# Reading a nanobody interface on a MYND-type domain, one swap at a time

A single tyrosine, set in a loop, is the landmark of this site: three side chains of the starting binder rested against its ring. It belongs to a MYND-type domain-containing protein from Agaricomycetidae, and MYND domains are zinc-binding modules that often mediate contacts between proteins. The binder is a nanobody, which meets its target mainly through three loops, CDR1, CDR2 and CDR3. Structures and verdicts alike were computed; no binding was measured.

Target sequence: MGKITDAEEQLKKAVSVRMENGPAYDAAVSVENLGQVHEVKGDLEEARRVRLSHPADIMVCGNYDCPGETFDRSQLLACSGCQSAFYCGRACQVKDWRARHKTFCKKRT

Starting nanobody sequence: QVQLVESGGGLVQAGGSLRLSCAVSGRTSMVKVLGWFRQAPGKEREFVAGIRWSDGSTYVADSAKGRFTISRDNAKNSVYLQMDSLKPEDTALYYCAATIFRLRNPELLEPLVLYWGQGTQVTVSS

Modelled complex:
Amino acid sequence: MGKITDAEEQLKKAVSVRMENGPAYDAAVSVENLGQVHEVKGDLEEARRVRLSHPADIMVCGNYDCPGETFDRSQLLACSGCQSAFYCGRACQVKDWRARHKTFCKKRT
Amino acid sequence: QVQLVESGGGLVQAGGSLRLSCAVSGRTSMVKVLGWFRQAPGKEREFVAGIRWSDGSTYVADSAKGRFTISRDNAKNSVYLQMDSLKPEDTALYYCAATIFRLRNPELLEPLVLYWGQGTQVTVSS
């Protein structure tokens, strides 16, 4: 049956394959999904590390419905509370907060 | 948490129709992709159909193409599987499933499923 650890293993494989074969968008989505695994597990430091791990700094916005595709890390803003979720702007941050992130966010100490 | 509750299963004669429902409750805004799987006795579970919640795009497995349709009702937080032209080989326990992860292709849902329903039995008599 589906478990977070099974999803984590599958996402790690997807990251490996897509980093090698592309496209860059699919690789970045896989990295973001893996970051969400760590949020669900309550490990926001690891979520941050994973999301920042793309070697070319190619990322996707944390809002699933964002109209953009890929962003450079410098184009993204971190959640001020946890510093572990990244967004292309405040509108996308608010949408993801309401839909998902408020459940997992913890202040960074 | 997200809870999935299936209904609509039952006994039907070959050639008949049946509509399965999956009611989604709890933190429903987290759900990104939903789908139906089935498992017949002695067989492995298989993907039947999936729907991406954000834009409603769907995918139906080859074995069900042309006969089954997946749809959603956003107001009721529900997903439906309309099954037409049923055959005895469609007999199985049908599960609703959901993930919070992004997927381009809903047929790749199974390894990312975080929430399963308890299943509803469909039996197609010849």

Residues are numbered sequentially along each chain, not by an antibody scheme. The landmark is the target's Y64, touched at the start by the binder's K32 (CDR1), S54 (CDR2) and R102 (CDR3). Elsewhere, CDR1 residues R27, S29 and M30 met the target's A99, R100, T103 and F104. In CDR3, F101 lay against N33, Q36 and V37, R104 formed a salt bridge with D26, and P111, L112 and L114 lined a helix near the target's N-terminus, touching I4, A7, Q10 and L11.

Each variant below was compared with the current lead, the best design up to that point.

## 1. L108→E and P111→G

Binding of the target by this binder after L108→E and P111→G, both in CDR3, was predicted to improve, and the variant became the current lead. L108 had made no lasting contact, whereas E108 formed a salt bridge with the target's R18. P111 had rested on Q10, and G111, with no side chain, scarcely reached it. F101 also gained contact with A7, while S54 let go of Y64. The pairing of opposite charges at E108 and R18 may have helped, but the two swaps came together and neither can be credited alone.

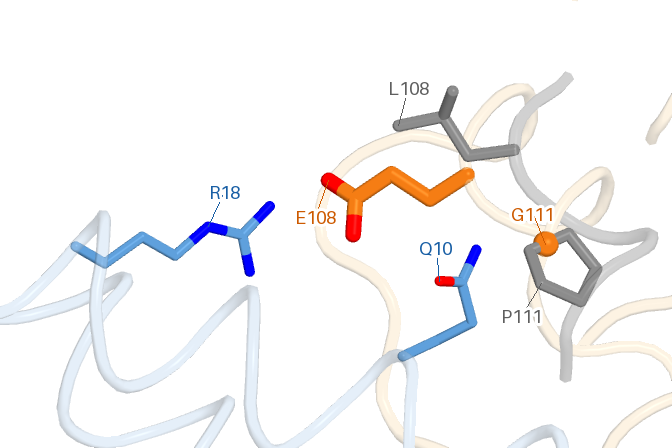
Close-up of L108→E and P111→G on the binder, with the old side chains gray, the new ones orange and the target's Q10 and R18 blue. Only one of the repeated predictions is pictured each time, with dashes for its possible hydrogen bonds; the discussion ignores those that don't recur across predictions.

## 2. K32→I and L114→Y

Benchmarked against the current lead, the variant with K32→I (CDR1) and L114→Y (CDR3) was predicted to rank far higher for binding, and it took over as the current lead. I32 stayed against the target's Y64, as K32 had. L114 had touched only I4; Y114 reached K3, I4 and A7. Beyond the swapped positions, R52 and S54 both engaged D65, and the backbone of I100 bonded to Q36, while the E108 salt bridge and the contacts of L112 with A7 and L11 disappeared. The larger tyrosine probably covered more of the helix, though its share of the gain cannot be separated from that of I32.

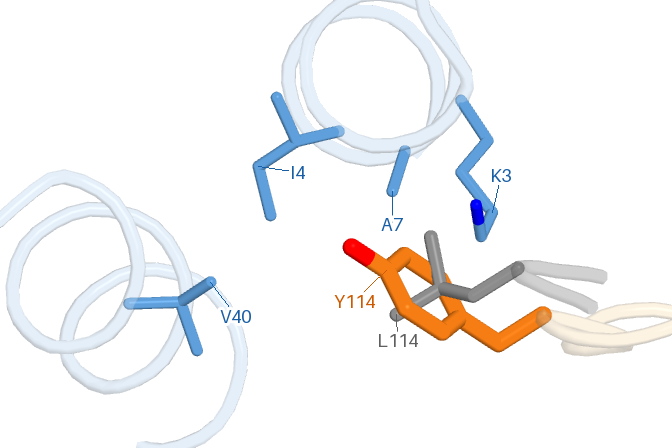
Close-up of L114→Y on the binder, with the target's K3, I4, A7 and V40.

## 3. S54→R and R102→M

When S54→R (CDR2) and R102→M (CDR3) were introduced, the complex with the target was predicted to be weaker, so the current lead stayed. S54 had hydrogen-bonded to D65; R54 formed a salt bridge with it instead, while R52 lost its own. R102 had touched V29, V60 and Y64, with its side chain bonded to the backbone of C61 and N63. M102 kept the packing, and its backbone kept a bond to N33, but the side-chain bonds were gone. Methionine's lack of charge and of strong hydrogen-bonding groups may have contributed.

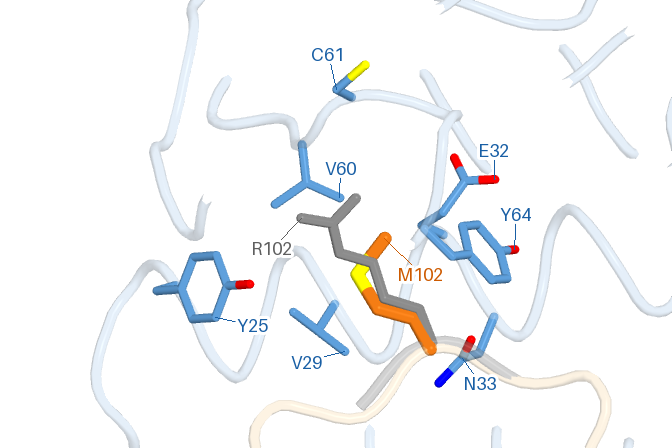
Close-up of R102→M on the binder, with the target's Y25, V29, E32, N33, V60, C61 and Y64.

## 4. S54→Y and R102→F

S54→Y and R102→F on the binder: predicted binding was far down versus the current lead, which was kept. In that lead, S54 bonded to D65 and R102 ran along V29, V60 and Y64 with its bonds to C61 and N63. Neither new side chain could be placed reliably in the model, so their contacts cannot be read. One plausible factor is that two bulky aromatics replaced a small polar residue and a flexible charged one.

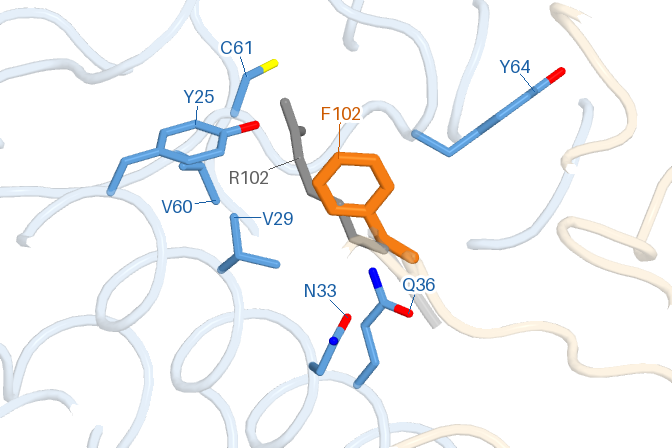
Close-up of R102→F on the binder, with the target's Y25, V29, N33, Q36, V60, C61 and Y64.

## 5. Y114→E and Y115→F

Of the two, the current lead and the variant with Y114→E and Y115→F (both CDR3), the better binder of the target was predicted to be the current lead, by a wide margin. Y114 had covered K3, I4 and A7; E114 only grazed K3 and I4. Y115 had leaned on K3, and F115 made no lasting contact. I100 also lost its packing on Q36, and R52 its salt bridge with D65. A charged side chain probably suits the greasy surface of I4 and A7 poorly, and no salt bridge with K3 appeared to compensate.

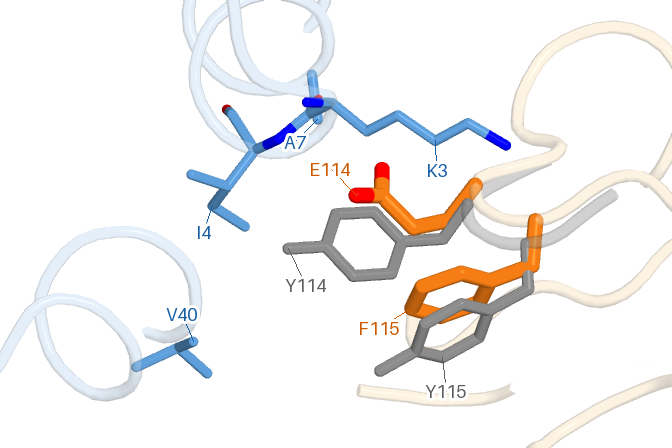
Close-up of Y114→E and Y115→F on the binder, with the target's K3, I4, A7 and V40.

## 6. R104→S and Y114→D

Binding of the target by this binder after R104→S and Y114→D, both in CDR3, was predicted to deteriorate greatly, and the current lead stood. R104 had packed on Y25 and paired with D26. S104 still touched both residues but, being uncharged, could not form the salt bridge. D114 merely brushed K3, losing I4 and A7. E108 regained its salt bridge with R18, which evidently did not make up the difference. Either swap could have done the damage.

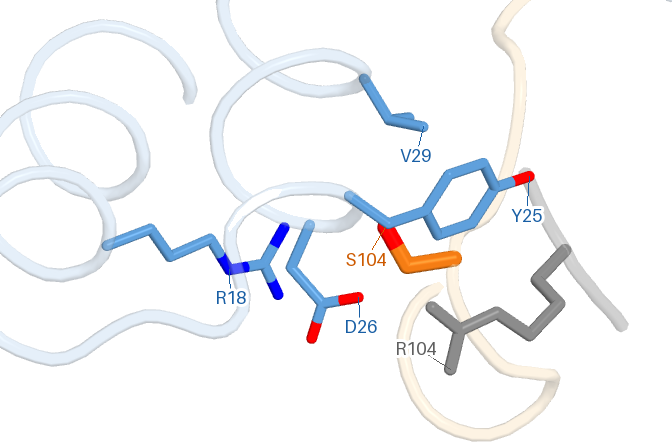
Close-up of R104→S on the binder, with the target's R18, Y25, D26 and V29.

## 7. I32→V and Y114→H

Benchmarked against the current lead, the variant with I32→V (CDR1) and Y114→H (CDR3) was predicted to rank far lower for binding, and it was not carried forward. V32 still rested on the target's Y64, so that contact does not explain the drop. H114 kept I4 but lost K3 and A7, perhaps because histidine is smaller and more polar than tyrosine. I100 also gave up its contacts with Q36.

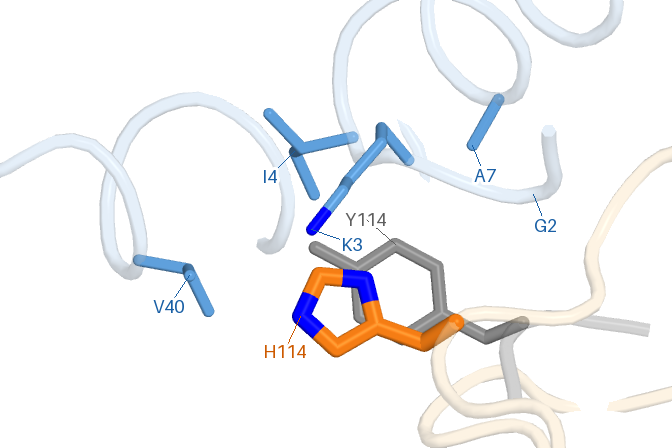
Close-up of Y114→H on the binder, with the target's G2, K3, I4, A7 and V40.

## 8. R104→K and Y114→V

When R104→K and Y114→V were introduced in CDR3, the complex with the target was predicted to be weaker, and the current lead remained. K104 kept the salt bridge with D26, as its positive charge allows, but no longer rested on Y25. V114 lost the side-chain packing on K3, I4 and A7, leaving a bond between its backbone and that of K3. Valine is greasy but short, which may be why it covered so little of the helix.

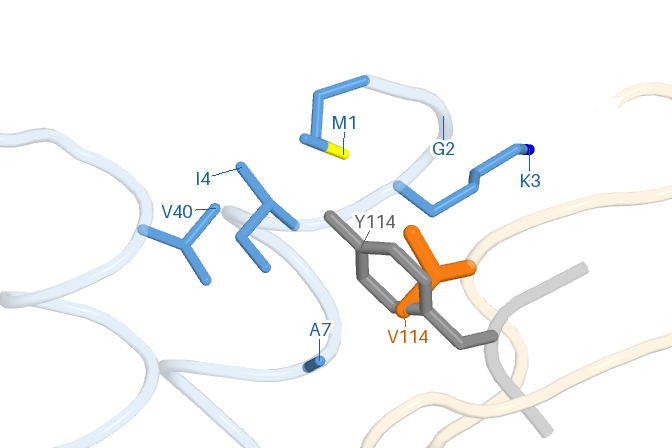
Close-up of Y114→V on the binder, with the target's M1, G2, K3, I4, A7 and V40.

## 9. F101→L and R102→Q

F101→L and R102→Q on the binder: predicted binding was far down versus the current lead, which was retained. These neighbors sit in CDR3. F101 had filled a patch made by A7, L11, N33, Q36 and V37, beside R102 on V29, V60 and Y64. The model gave no dependable position for either replacement. Leucine lacks the aromatic ring and glutamine lacks the charge, and either loss may have mattered.

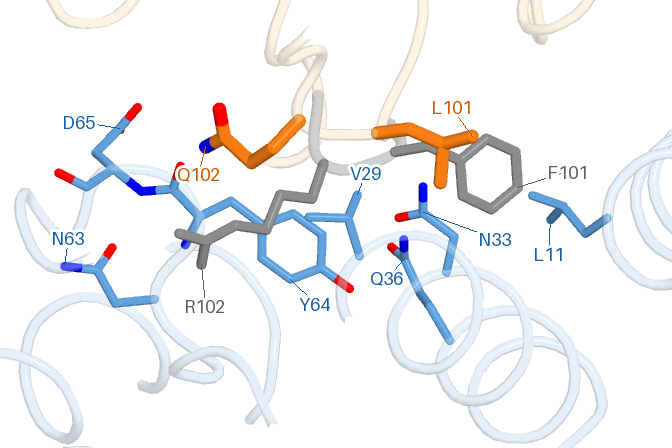
F101→L and R102→Q on the binder, with the variant laid onto the earlier design's pose beside the target's L11, V29, N33, Q36, N63, Y64 and D65.

## 10. I32→W and Y114→Q

Of the two, the current lead and the variant with I32→W (CDR1) and Y114→Q (CDR3), the better binder was predicted to be the current lead, again by a wide margin. I32 had rested on Y64, and Y114 on K3, I4 and A7. With neither new side chain confidently placed, their contacts remain unknown. Glutamine's polarity is a likely mismatch for I4 and A7, but the much larger tryptophan may equally have been at fault.

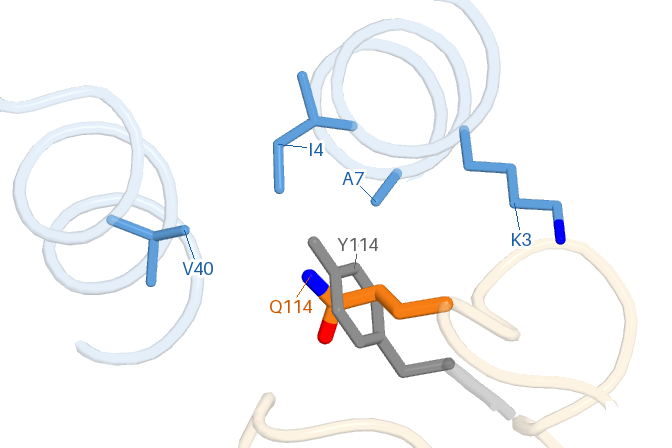
Close-up of Y114→Q on the binder, with the target's K3, I4, A7 and V40.

## 11. V31→L and Y114→L

Binding of the target by this binder after V31→L (CDR1) and Y114→L (CDR3) was predicted to deteriorate greatly, so the current lead was unchanged. Position 31 made no lasting contact before or after. L114 held K3 and I4 but lost A7, consistent with a smaller side chain covering less surface. Yet L112 gained A7 and E108 regained R18, so the contacts alone do not account for so large a drop.

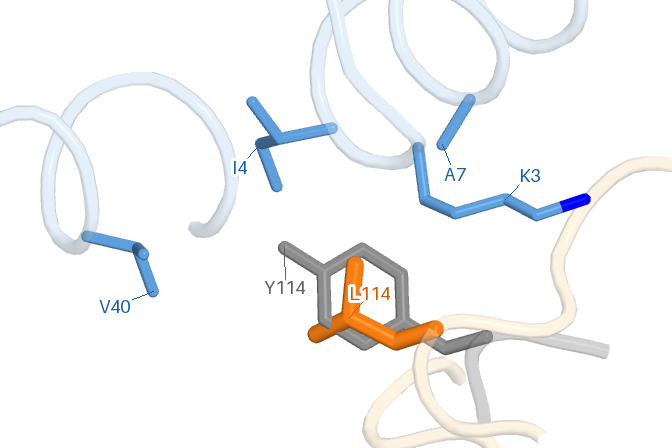
Close-up of Y114→L on the binder, with the target's K3, I4, A7 and V40.

## 12. I100→S and R102→Y

Benchmarked against the current lead, the variant with I100→S and R102→Y, both in CDR3, was predicted to rank far lower for binding, and it was set aside. I100 had packed on Q36 and bonded to it through its backbone; R102 had its usual contacts with V29, V60 and Y64. Neither replacement settled into a trustworthy position. Serine offers less bulk than isoleucine, and tyrosine lacks arginine's charge, but the two effects cannot be told apart.

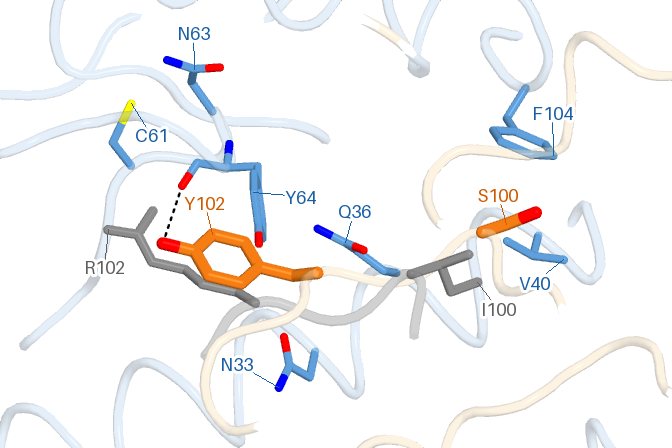
Close-up of I100→S and R102→Y on the binder, with the target's N33, Q36, V40, C61, N63, Y64 and F104.

## 13. M30→I and Y114→L

When M30→I (CDR1) and Y114→L (CDR3) were introduced, the complex with the target was predicted to be far weaker, and the current lead held its place. M30 had touched R100 and F104; the shorter I30 kept only R100. L114 again covered K3 and I4 without A7. I100 lost its contacts with Q36, while E108 regained its salt bridge with R18. Reduced reach at both swapped positions is a reasonable explanation, but not a proven one.

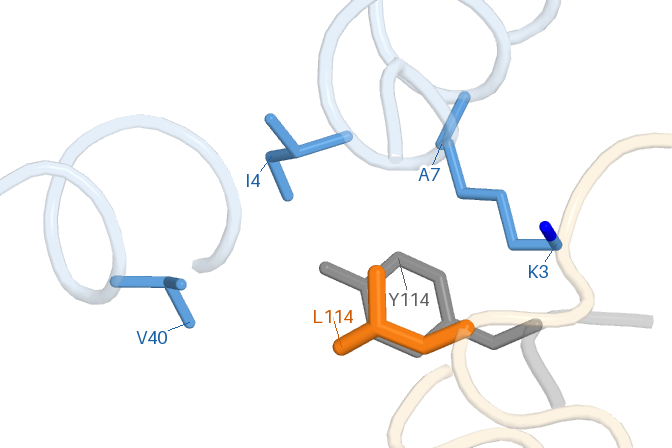
Close-up of Y114→L on the binder, with the target's K3, I4, A7 and V40.

## 14. V33→A and R102→K

V33→A (CDR1) and R102→K (CDR3) on the binder: predicted binding was up versus the current lead, and this variant replaced it. Position 33 made no lasting contact before or after. K102 kept V29, V60 and Y64 and the backbone bond to N33, but lost the side-chain bonds to the backbone of C61 and N63. R52 also lost its salt bridge with D65. The contacts therefore do not explain the gain; they show only that the positively charged lysine could occupy arginine's place.

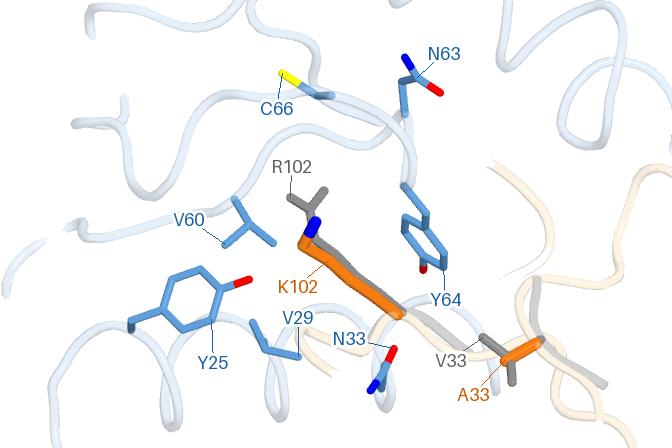
Close-up of V33→A and R102→K on the binder, with the target's Y25, V29, N33, V60, N63, Y64 and C66.

## 15. R27→Y and S29→W

Of the two, the current lead and the variant with R27→Y and S29→W (both CDR1), the better binder was predicted to be the current lead, by a wide margin. R27 had packed on T103 and hydrogen-bonded to it, while the side chain of S29 bonded to the backbone of A99. Neither aromatic replacement had a reliable position. Tryptophan is far bulkier than serine, so crowding near A99 is possible, but the model cannot confirm it.

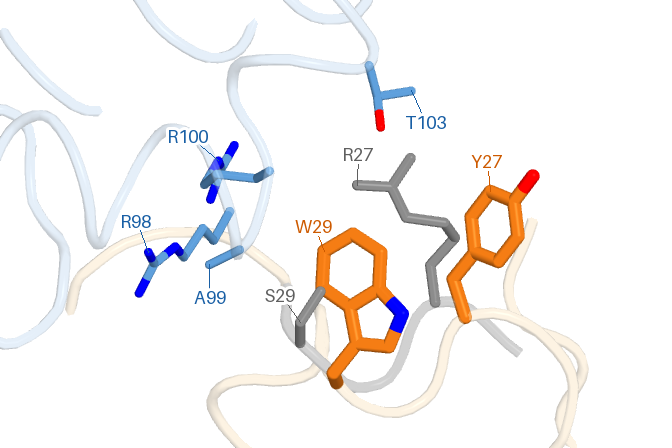
Close-up of R27→Y and S29→W on the binder, with the target's R98, A99, R100 and T103.

## 16. F101→N and L112→T

Binding of the target by this binder after F101→N and L112→T, both in CDR3, was predicted to deteriorate greatly, and the current lead was kept. F101 had packed on A7, L11, N33, Q36 and V37, whereas L112 had made only faint contact with L11 and N33. Both new side chains were left without a confident placement. Small, polar asparagine is probably a poor substitute for phenylalanine on this partly greasy patch, though L112→T may have added to the loss.

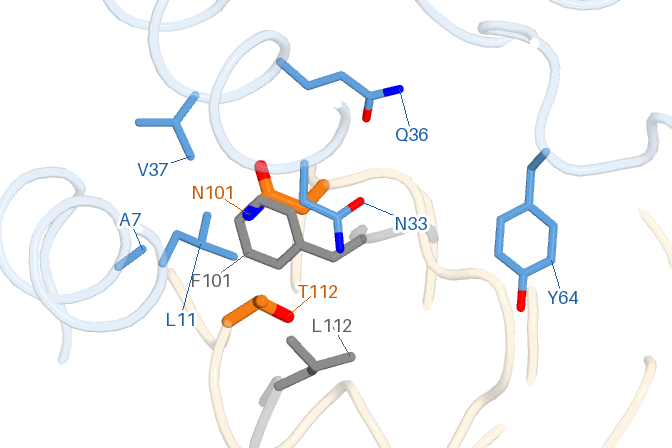
Close-up of F101→N and L112→T on the binder, with the target's A7, L11, N33, Q36, V37 and Y64.

## The final design

The overall best was the variant carrying V33→A and R102→K on top of K32→I, L108→E, P111→G and L114→Y. It was predicted to bind far better than the starting nanobody.

Final nanobody sequence: QVQLVESGGGLVQAGGSLRLSCAVSGRTSMVIALGWFRQAPGKEREFVAGIRWSDGSTYVADSAKGRFTISRDNAKNSVYLQMDSLKPEDTALYYCAATIFKLRNPEELEGLVYYWGQGTQVTVSS

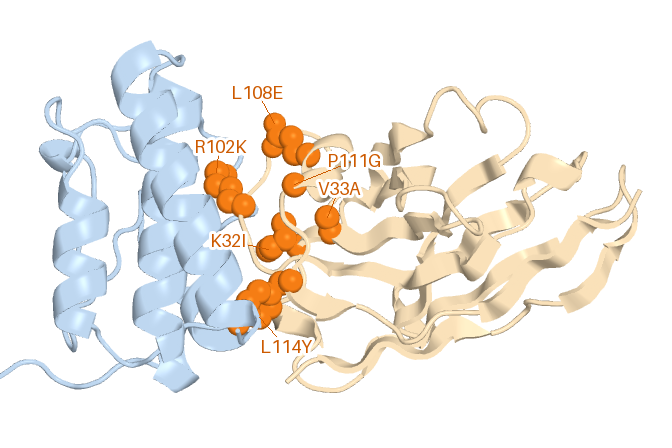
The whole final complex, with the target pale blue, the binder pale orange and the side chains that differ from the start shown as orange spheres.

## What this target wants from a binder

The predictions favor a large aromatic at 114, lying over the target's K3, I4 and A7. Tyrosine arrived with a large gain, and glutamate, aspartate, histidine, valine, glutamine and leucine all came with losses. Each had a partner swap, but the pattern is the most consistent in the series. Small, polar or acidic side chains are best avoided there.

They also favor phenylalanine at 101, against A7, L11, N33, Q36 and V37; leucine and asparagine both coincided with large losses. At 102, beside V29, V60 and Y64, a long, positively charged side chain looks best. Lysine accompanied a gain, while methionine, glutamine, phenylalanine and tyrosine accompanied losses, again never alone.

Around the edges, the evidence is thinner. Isoleucine at 32 suits Y64, and valine and tryptophan there were tested only alongside changes at 114. Small, polar serines at 29 and 54 fit near A99 and D65, where bulky replacements fared badly in combination. R27 near T103, M30 near R100 and F104, and I100 on Q36 are also worth keeping. At 104, arginine remains the safer choice, although the final model shows it against Y25 without the D26 salt bridge.

Finally, a salt bridge is not a goal in itself. The one between E108 and R18 reappeared in several weaker variants, and the one between R52 and D65 was absent from the final design. The predictions favor keeping the well-packed core of CDR3 before adding charge pairs at the rim.